Mutating a minibinder against an Amycolatopsis carrier domain-containing protein

The target was a carrier domain-containing protein from Amycolatopsis.

Target sequence: MSHGEHAPADRQDLDGLVIGIWRDVLSGPVGPDDDFFALGGDSIKAGQIVARLRKQARTGLSLAEFLAEVSTPRELAALVRARAV

Starting binder sequence: SEKRERALKRALFILNFVEKEGLPKNKDERKAMASRIKERAEQIGGPDIIESSAEVERFLEVLIELQ

This is the structural model for those sequences.
Amino acid sequence: MSHGEHAPADRQDLDGLVIGIWRDVLSGPVGPDDDFFALGGDSIKAGQIVARLRKQARTGLSLAEFLAEVSTPRELAALVRARAV
Amino acid sequence: SEKRERALKRALFILNFVEKEGLPKNKDERKAMASRIKERAEQIGGPDIIESSAEVERFLEVLIELQ
Repeated sequence: MSHGEHAPADRQDLDGLVIGIWRDVLSGPVGPDDDFFALGGDSIKAGQIVARLRKQARTGLSLAEFLAEVSTPRELAALVRARAV
Repeated sequence: SEKRERALKRALFILNFVEKEGLPKNKDERKAMASRIKERAEQIGGPDIIESSAEVERFLEVLIELQ
């Protein structure tokens, strides 16, 4: 057990969190480099992912940014990290 | 990709409507707004943007959750 603060380890948990959210929303297997739209993603599912991610990772990511910039879970996690200060 | 462009166009169309009118405050307003958005989409572009008012209503629910 590390200290009560998990700041560095929280970044590694983010990839798993993102993949878990995608699996739940897309109702199927999701790997870290799978393409959102190839998995059957659409604007509604994108919004559902963003909504959950905002709550669980406390990020300010917008739906428009997701649709314009994100293809894979790895890319989403990287984008969320880039926005965290 | 074509799917990304389509998803983005749809999202921006609905978001533009919400920007002008505000988010619906209850279930009845949500259904009414979804119907108006669907009717407008039919007027300007037809099926390429919006397939049903139920689809729009689900998207509005997502936007409310994103508040």

All structures here were computed rather than measured, so every effect on binding should be read as a prediction.

The first round made the mutation A34G in binder helix 2, and the prediction was essentially unchanged. Neither alanine nor glycine kept up a contact with the target, so the lost methyl group had no evident job at the interface. The starting design remained the baseline.

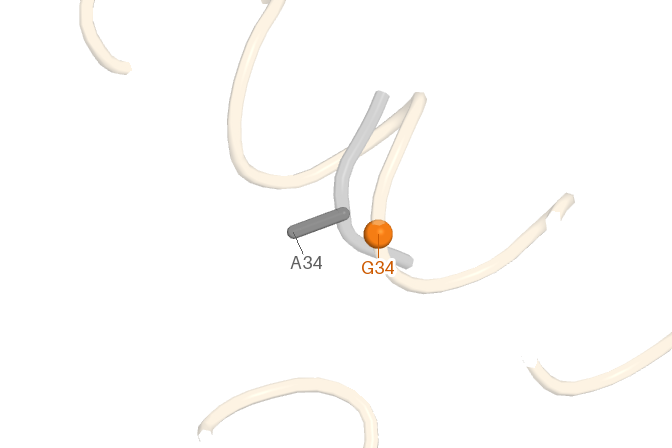
A34G, with no target residue near enough to draw; close-ups show the old side chain in gray, the new one in orange and target residues in blue. Each close-up shows one of several predicted models, with close polar atoms joined by dashes; only those that persist from model to model count as bonds in the text.

E65D, in binder helix 3, came out level with the baseline. The glutamate had rested against target A51 and formed a salt bridge with target K55, whereas aspartate, one methylene shorter, only grazed them. That suggested the salt bridge contributed little, as is common for ion pairs exposed to water. E65 was retained.

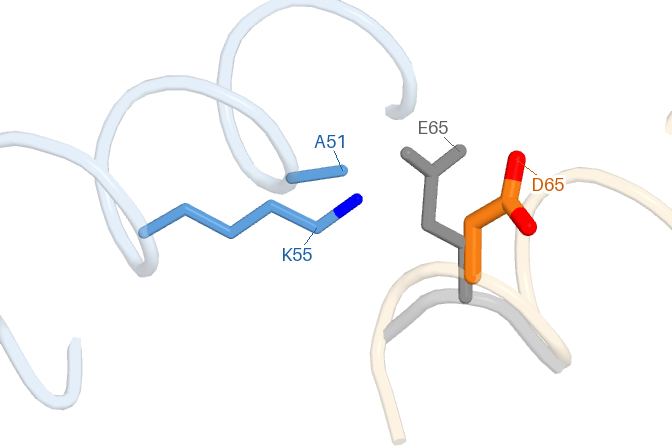
E65D beside target A51 and K55.

Round three combined A7K+R58K+L66A and came out far behind in the prediction. In the baseline, binder A7 on helix 1 met target F37, while on helix 3 R58 lay against target I44 and L66 sat among target V50, A51, R54 and L63. The variant could not be placed reliably, leaving no new contacts to interpret. Crowding at position 7 and lost nonpolar surface at 66 were both plausible causes, but this round could not separate them. None of the mutations was kept.

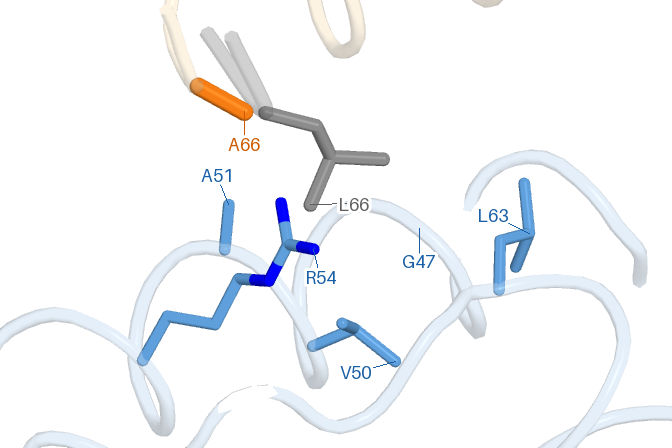
L66A, with the variant laid onto the earlier design's pose, near target G47, V50, A51, R54 and L63.

With V62Y in binder helix 3, the modelled interface deteriorated sharply. Valine had sat over target G47, where the absence of a side chain lets a neighbouring helix approach closely. The tyrosine variant had no trustworthy binding arrangement, so the explanation was only an inference: a large aromatic ring probably did not fit a space that suited a compact side chain. Valine stayed.

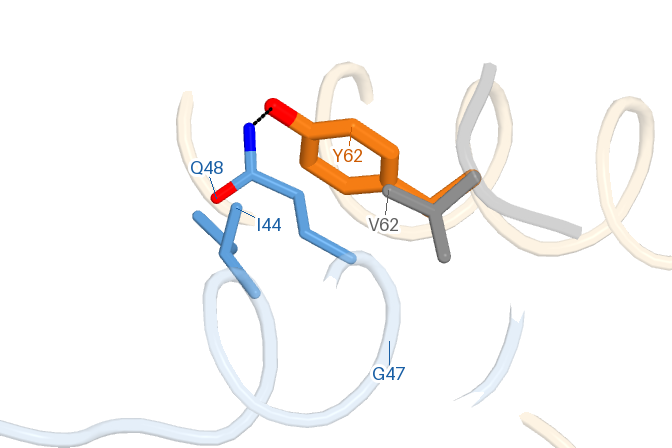
V62Y with target I44, G47 and Q48.

Round five introduced K3R+R10Q+E55Q, which came out ahead in the prediction. On binder helix 1, R3 preserved the lysine's contact with target F37 and added a hydrogen bond to that residue's backbone. Q10 hydrogen-bonded to target S43, which the old arginine had only brushed. On helix 3, Q55 remained as marginal to target I44 as the glutamate had been. Elsewhere, binder R4 gained a hydrogen bond to the backbone of target A68, and binder A7 left target F37. The added hydrogen bonds offered a reasonable explanation, although no single mutation could be credited. All three entered the baseline.

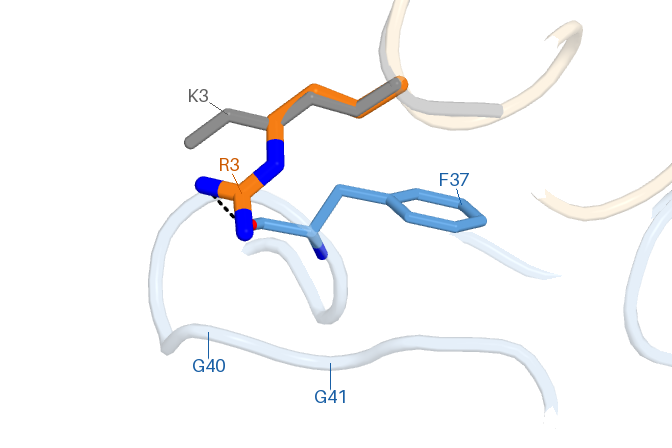
K3R alongside target F37, G40 and G41.

The combination Q10V+E65K+L66F was predicted to be very harmful, and the model gave no dependable placement for it. Valine's side chain could not reproduce the hydrogen bond from binder Q10 to target S43. Lysine at 65 put a positive charge where glutamate had paired with target K55, and phenylalanine at 66 brought a rigid ring to the leucine's site by target V50, A51, R54 and L63. Any of these might have contributed, and the set was discarded.

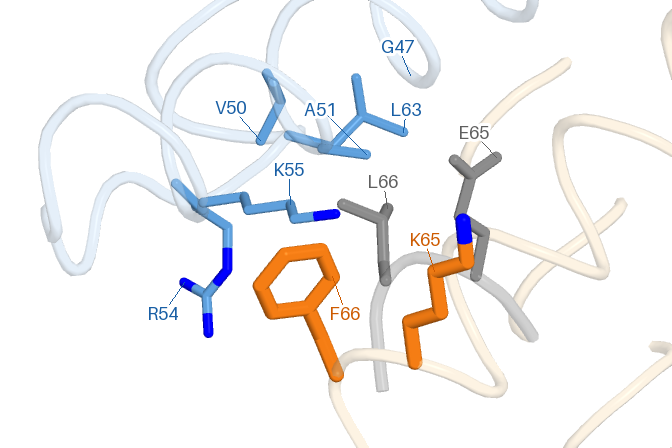
L66F and E65K with target G47, V50, A51, R54, K55 and L63.

Next came L8S in binder helix 1, which fell far behind the baseline in the prediction. Leucine had made a hydrophobic contact with target L67 that the small, polar serine hardly maintained. The changes spread further: binder R4 lost its hydrogen bond to the backbone of target A68, and binder E65 lost both target A51 and its salt bridge to target K55. L8 therefore seemed to help seat the binder as a whole, and it was retained.

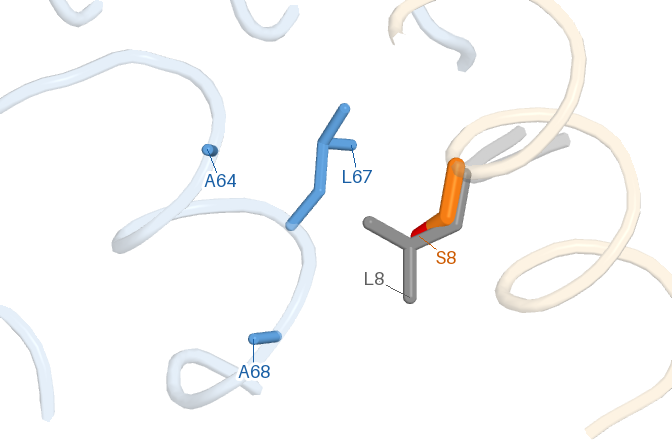
L8S near target A64, L67 and A68.

Q10H, on the same binder helix, was predicted to be harmless but brought no clear gain. Histidine preserved the hydrogen bond to target S43 and also leaned against that serine. An imidazole, like an amide, can donate or accept a hydrogen bond, which probably explained why it could stand in here. The baseline kept glutamine.

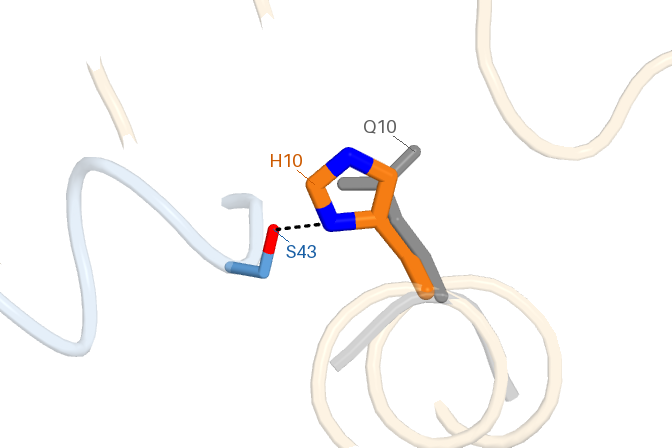
Q10H next to target S43.

Round nine made A11E in binder helix 1, and the modelled interface deteriorated greatly. Alanine had been just at the edge of contact with target S43 and L67. Glutamate pressed against L67, and binder Q55 gained contact with target I44, so the contacts alone did not explain the loss. One possibility was the cost of stripping water from a carboxylate beside a hydrophobic side chain with no compensating charge. A11 was kept.

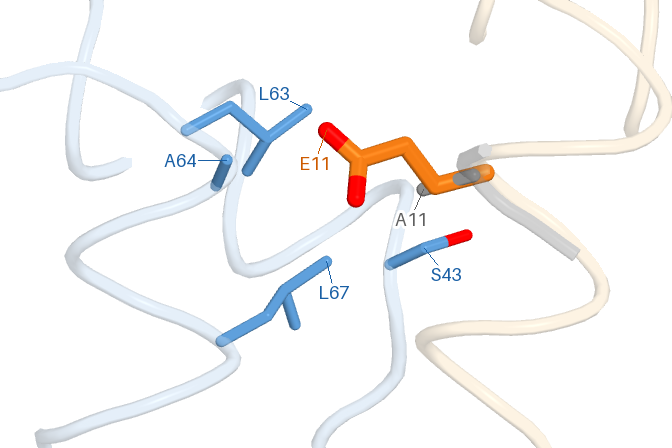
A11E among target S43, L63, A64 and L67.

With L66M in binder helix 3, the modelled interface improved. Methionine retained the leucine's contacts with target V50, A51 and L63 and also reached target G47, while binder V62 picked up target Q48. In this model, position 66 lost its contact and backbone hydrogen bond with target R54, and binder E65 let go of target A51 and K55. The longer, unbranched side chain may have followed this largely nonpolar surface more closely. As with E65D, the salt bridge looked dispensable. M66 was carried forward.

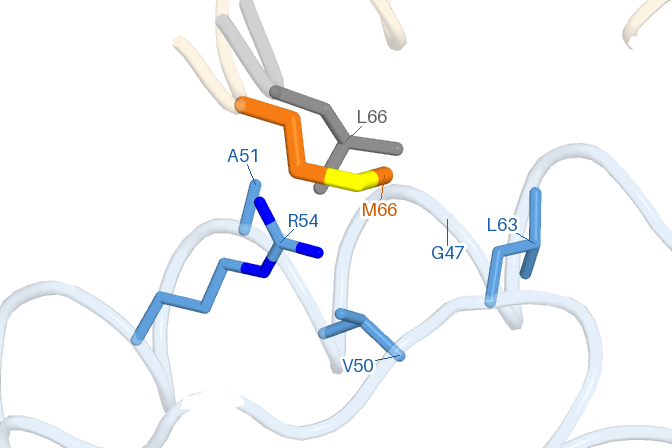
L66M with target G47, V50, A51, R54 and L63.

M66A, at the same binder position, came out behind the new baseline in the prediction. Alanine held on to target A51 but could not reach target G47, V50 or L63. Since alanine is very comfortable in a helix, lost nonpolar contact was a likelier cause than damage to the binder's fold. Methionine stayed.

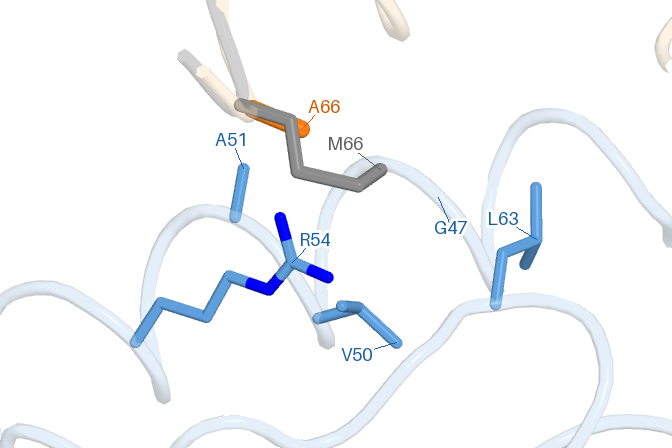
M66A with target G47, V50, A51, R54 and L63.

Round twelve tried R4M in binder helix 1, a mutation predicted to be strongly harmful. Arginine had lain against target F37 while hydrogen-bonding to target S71 and the backbone of target L67, A68 and V70. Methionine preserved only the F37 contact, and binder A7 shifted from target S43 to F37. Backbone carbonyls at the end of a helix often lack partners and suit a guanidinium group well. Methionine could imitate the arginine's nonpolar stem but not its hydrogen-bonding tip, which probably accounted for the loss. R4 was retained.

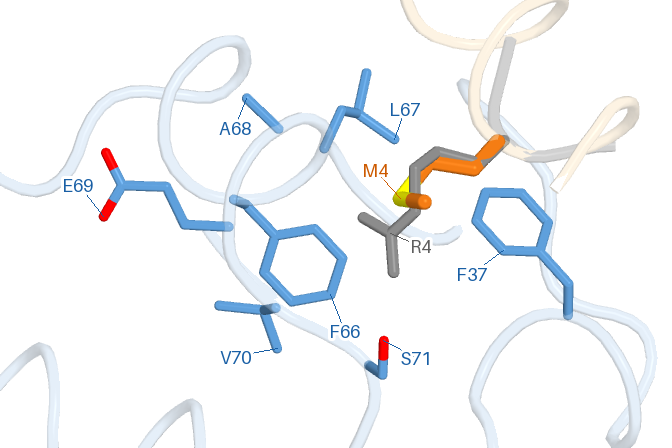
R4M with target F37 and the stretch from F66 to S71.

R6Y, also in binder helix 1, was predicted to be helpful. Neither arginine nor tyrosine made a persistent contact with the target, so the contacts offered no explanation. An indirect effect on the binder's own helix or surface charge was conceivable but unproven. Y6 joined the baseline.

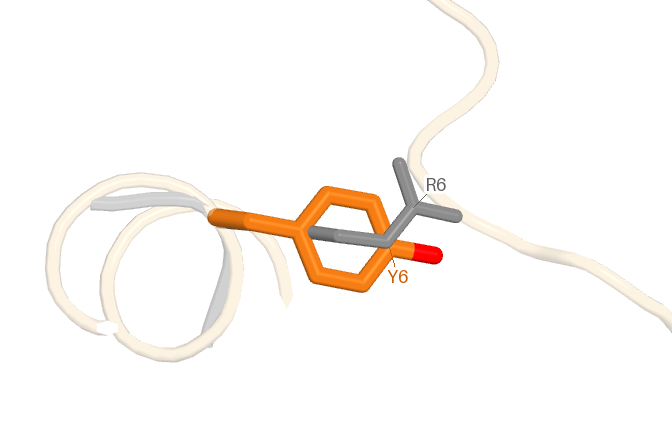
R6Y, with no target residue close enough to be shown.

Round fourteen combined R3Q+R4Y+A7E in binder helix 1 and came out far behind in the prediction. In the baseline, both arginines lay against target F37, with R3 bonding to the backbone of target F37 and G41, and R4 to target S71 and the nearby backbone. Binder A7 sat against target S43. The variant's position on the target was too uncertain to read. Removing both guanidinium groups while adding a negative charge seemed a poor match for a site offering backbone oxygens, though the individual effects were unresolved. The baseline was left as it was.

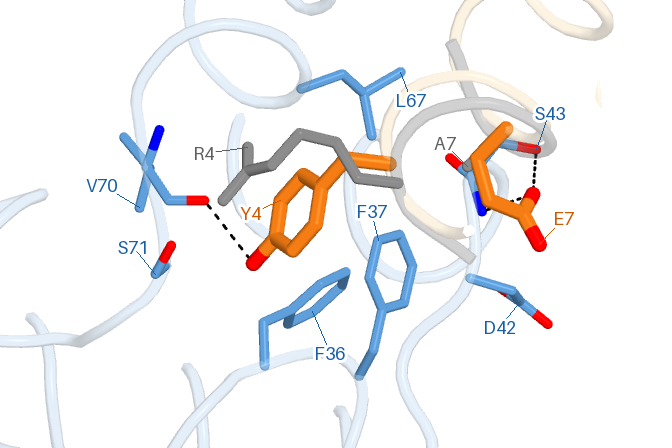
R4Y and A7E with target F36, F37, D42, S43, L67, V70 and S71.

After Q10T in binder helix 1, the modelled interface deteriorated severely. Threonine only skimmed target S43 and lost the hydrogen bond to it. Binder L8 also lost contact with target A68, while binder A7 gained contact with target F37. Set beside the tolerated histidine, this suggested that polarity alone was insufficient and that the side chain also needed reach. Threonine's branching close to the backbone, which helices disfavor, may have added to the cost. Q10 remained.

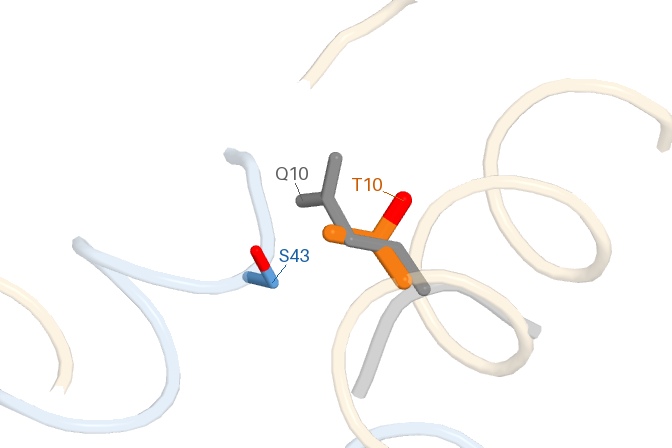
Q10T next to target S43.

Round sixteen made R4H in binder helix 1, which was predicted to be very harmful. Histidine touched target F37, L67, V70 and S71 and kept the hydrogen bond to the V70 backbone, but those to L67, A68 and S71 were gone. Binder R3 also lost its bond to the backbone of target F37, as binder A7 moved against that residue. Together with R4M, this suggested that occupying the site could not replace arginine's long reach and spread of hydrogen-bond donors. The mutation was dropped.

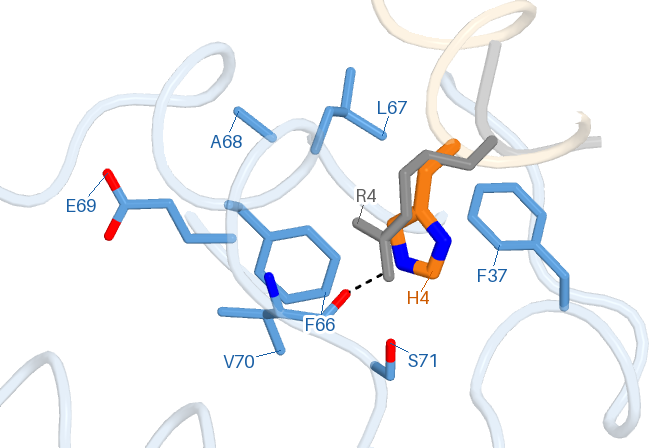
R4H with target F37 and the stretch from F66 to S71.

The best design was thus the one from round thirteen, carrying K3R+R6Y+R10Q+E55Q+L66M. It came out far ahead of the starting binder in the prediction, with a confidently modelled interface. In that model, binder M66 also showed the contact and backbone hydrogen bond with target R54 that had been absent when methionine first went in.

Final binder sequence: SERREYALKQALFILNFVEKEGLPKNKDERKAMASRIKERAEQIGGPDIIESSAQVERFLEVLIEMQ

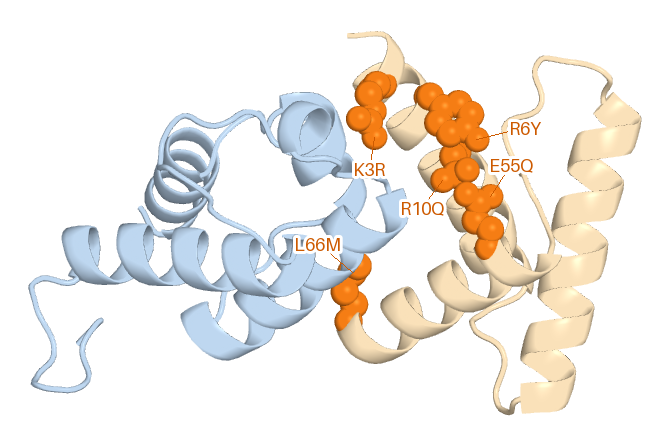
The whole final complex, with the target in pale blue, the binder in pale orange and the side chains that differ from the start as orange spheres.

The predictions favored a binder that met this target with hydrogen bonds from helix 1 and closely fitted nonpolar contacts from helix 3. On helix 1, the clearest preference was for arginine at position 4, lying against target F37 and bonding to target S71 and the backbone of L67, A68 and V70. Position 8 favored hydrophobic leucine against target L67, and position 10 a polar side chain able to reach target S43, either glutamine or histidine. Binder R3 added bonds to the backbone of target F37 and G41, though its benefit was never isolated, and binder Y6 was favored for reasons the contacts did not reveal.

On helix 3, the predictions favored compact valine at position 62 over target G47 and Q48, and flexible methionine at 66 across target G47, V50, A51 and L63. Binder R58 met target I44 and binder F59 covered target S43, I44 and L63, but neither was tested alone. The salt bridge from binder E65 appeared expendable. The changes to avoid, on these predictions, were replacing the arginine at 4, putting a small polar residue at 8, shortening the side chain at 10 or 66, placing an acid at 11 and setting a bulky ring at 62.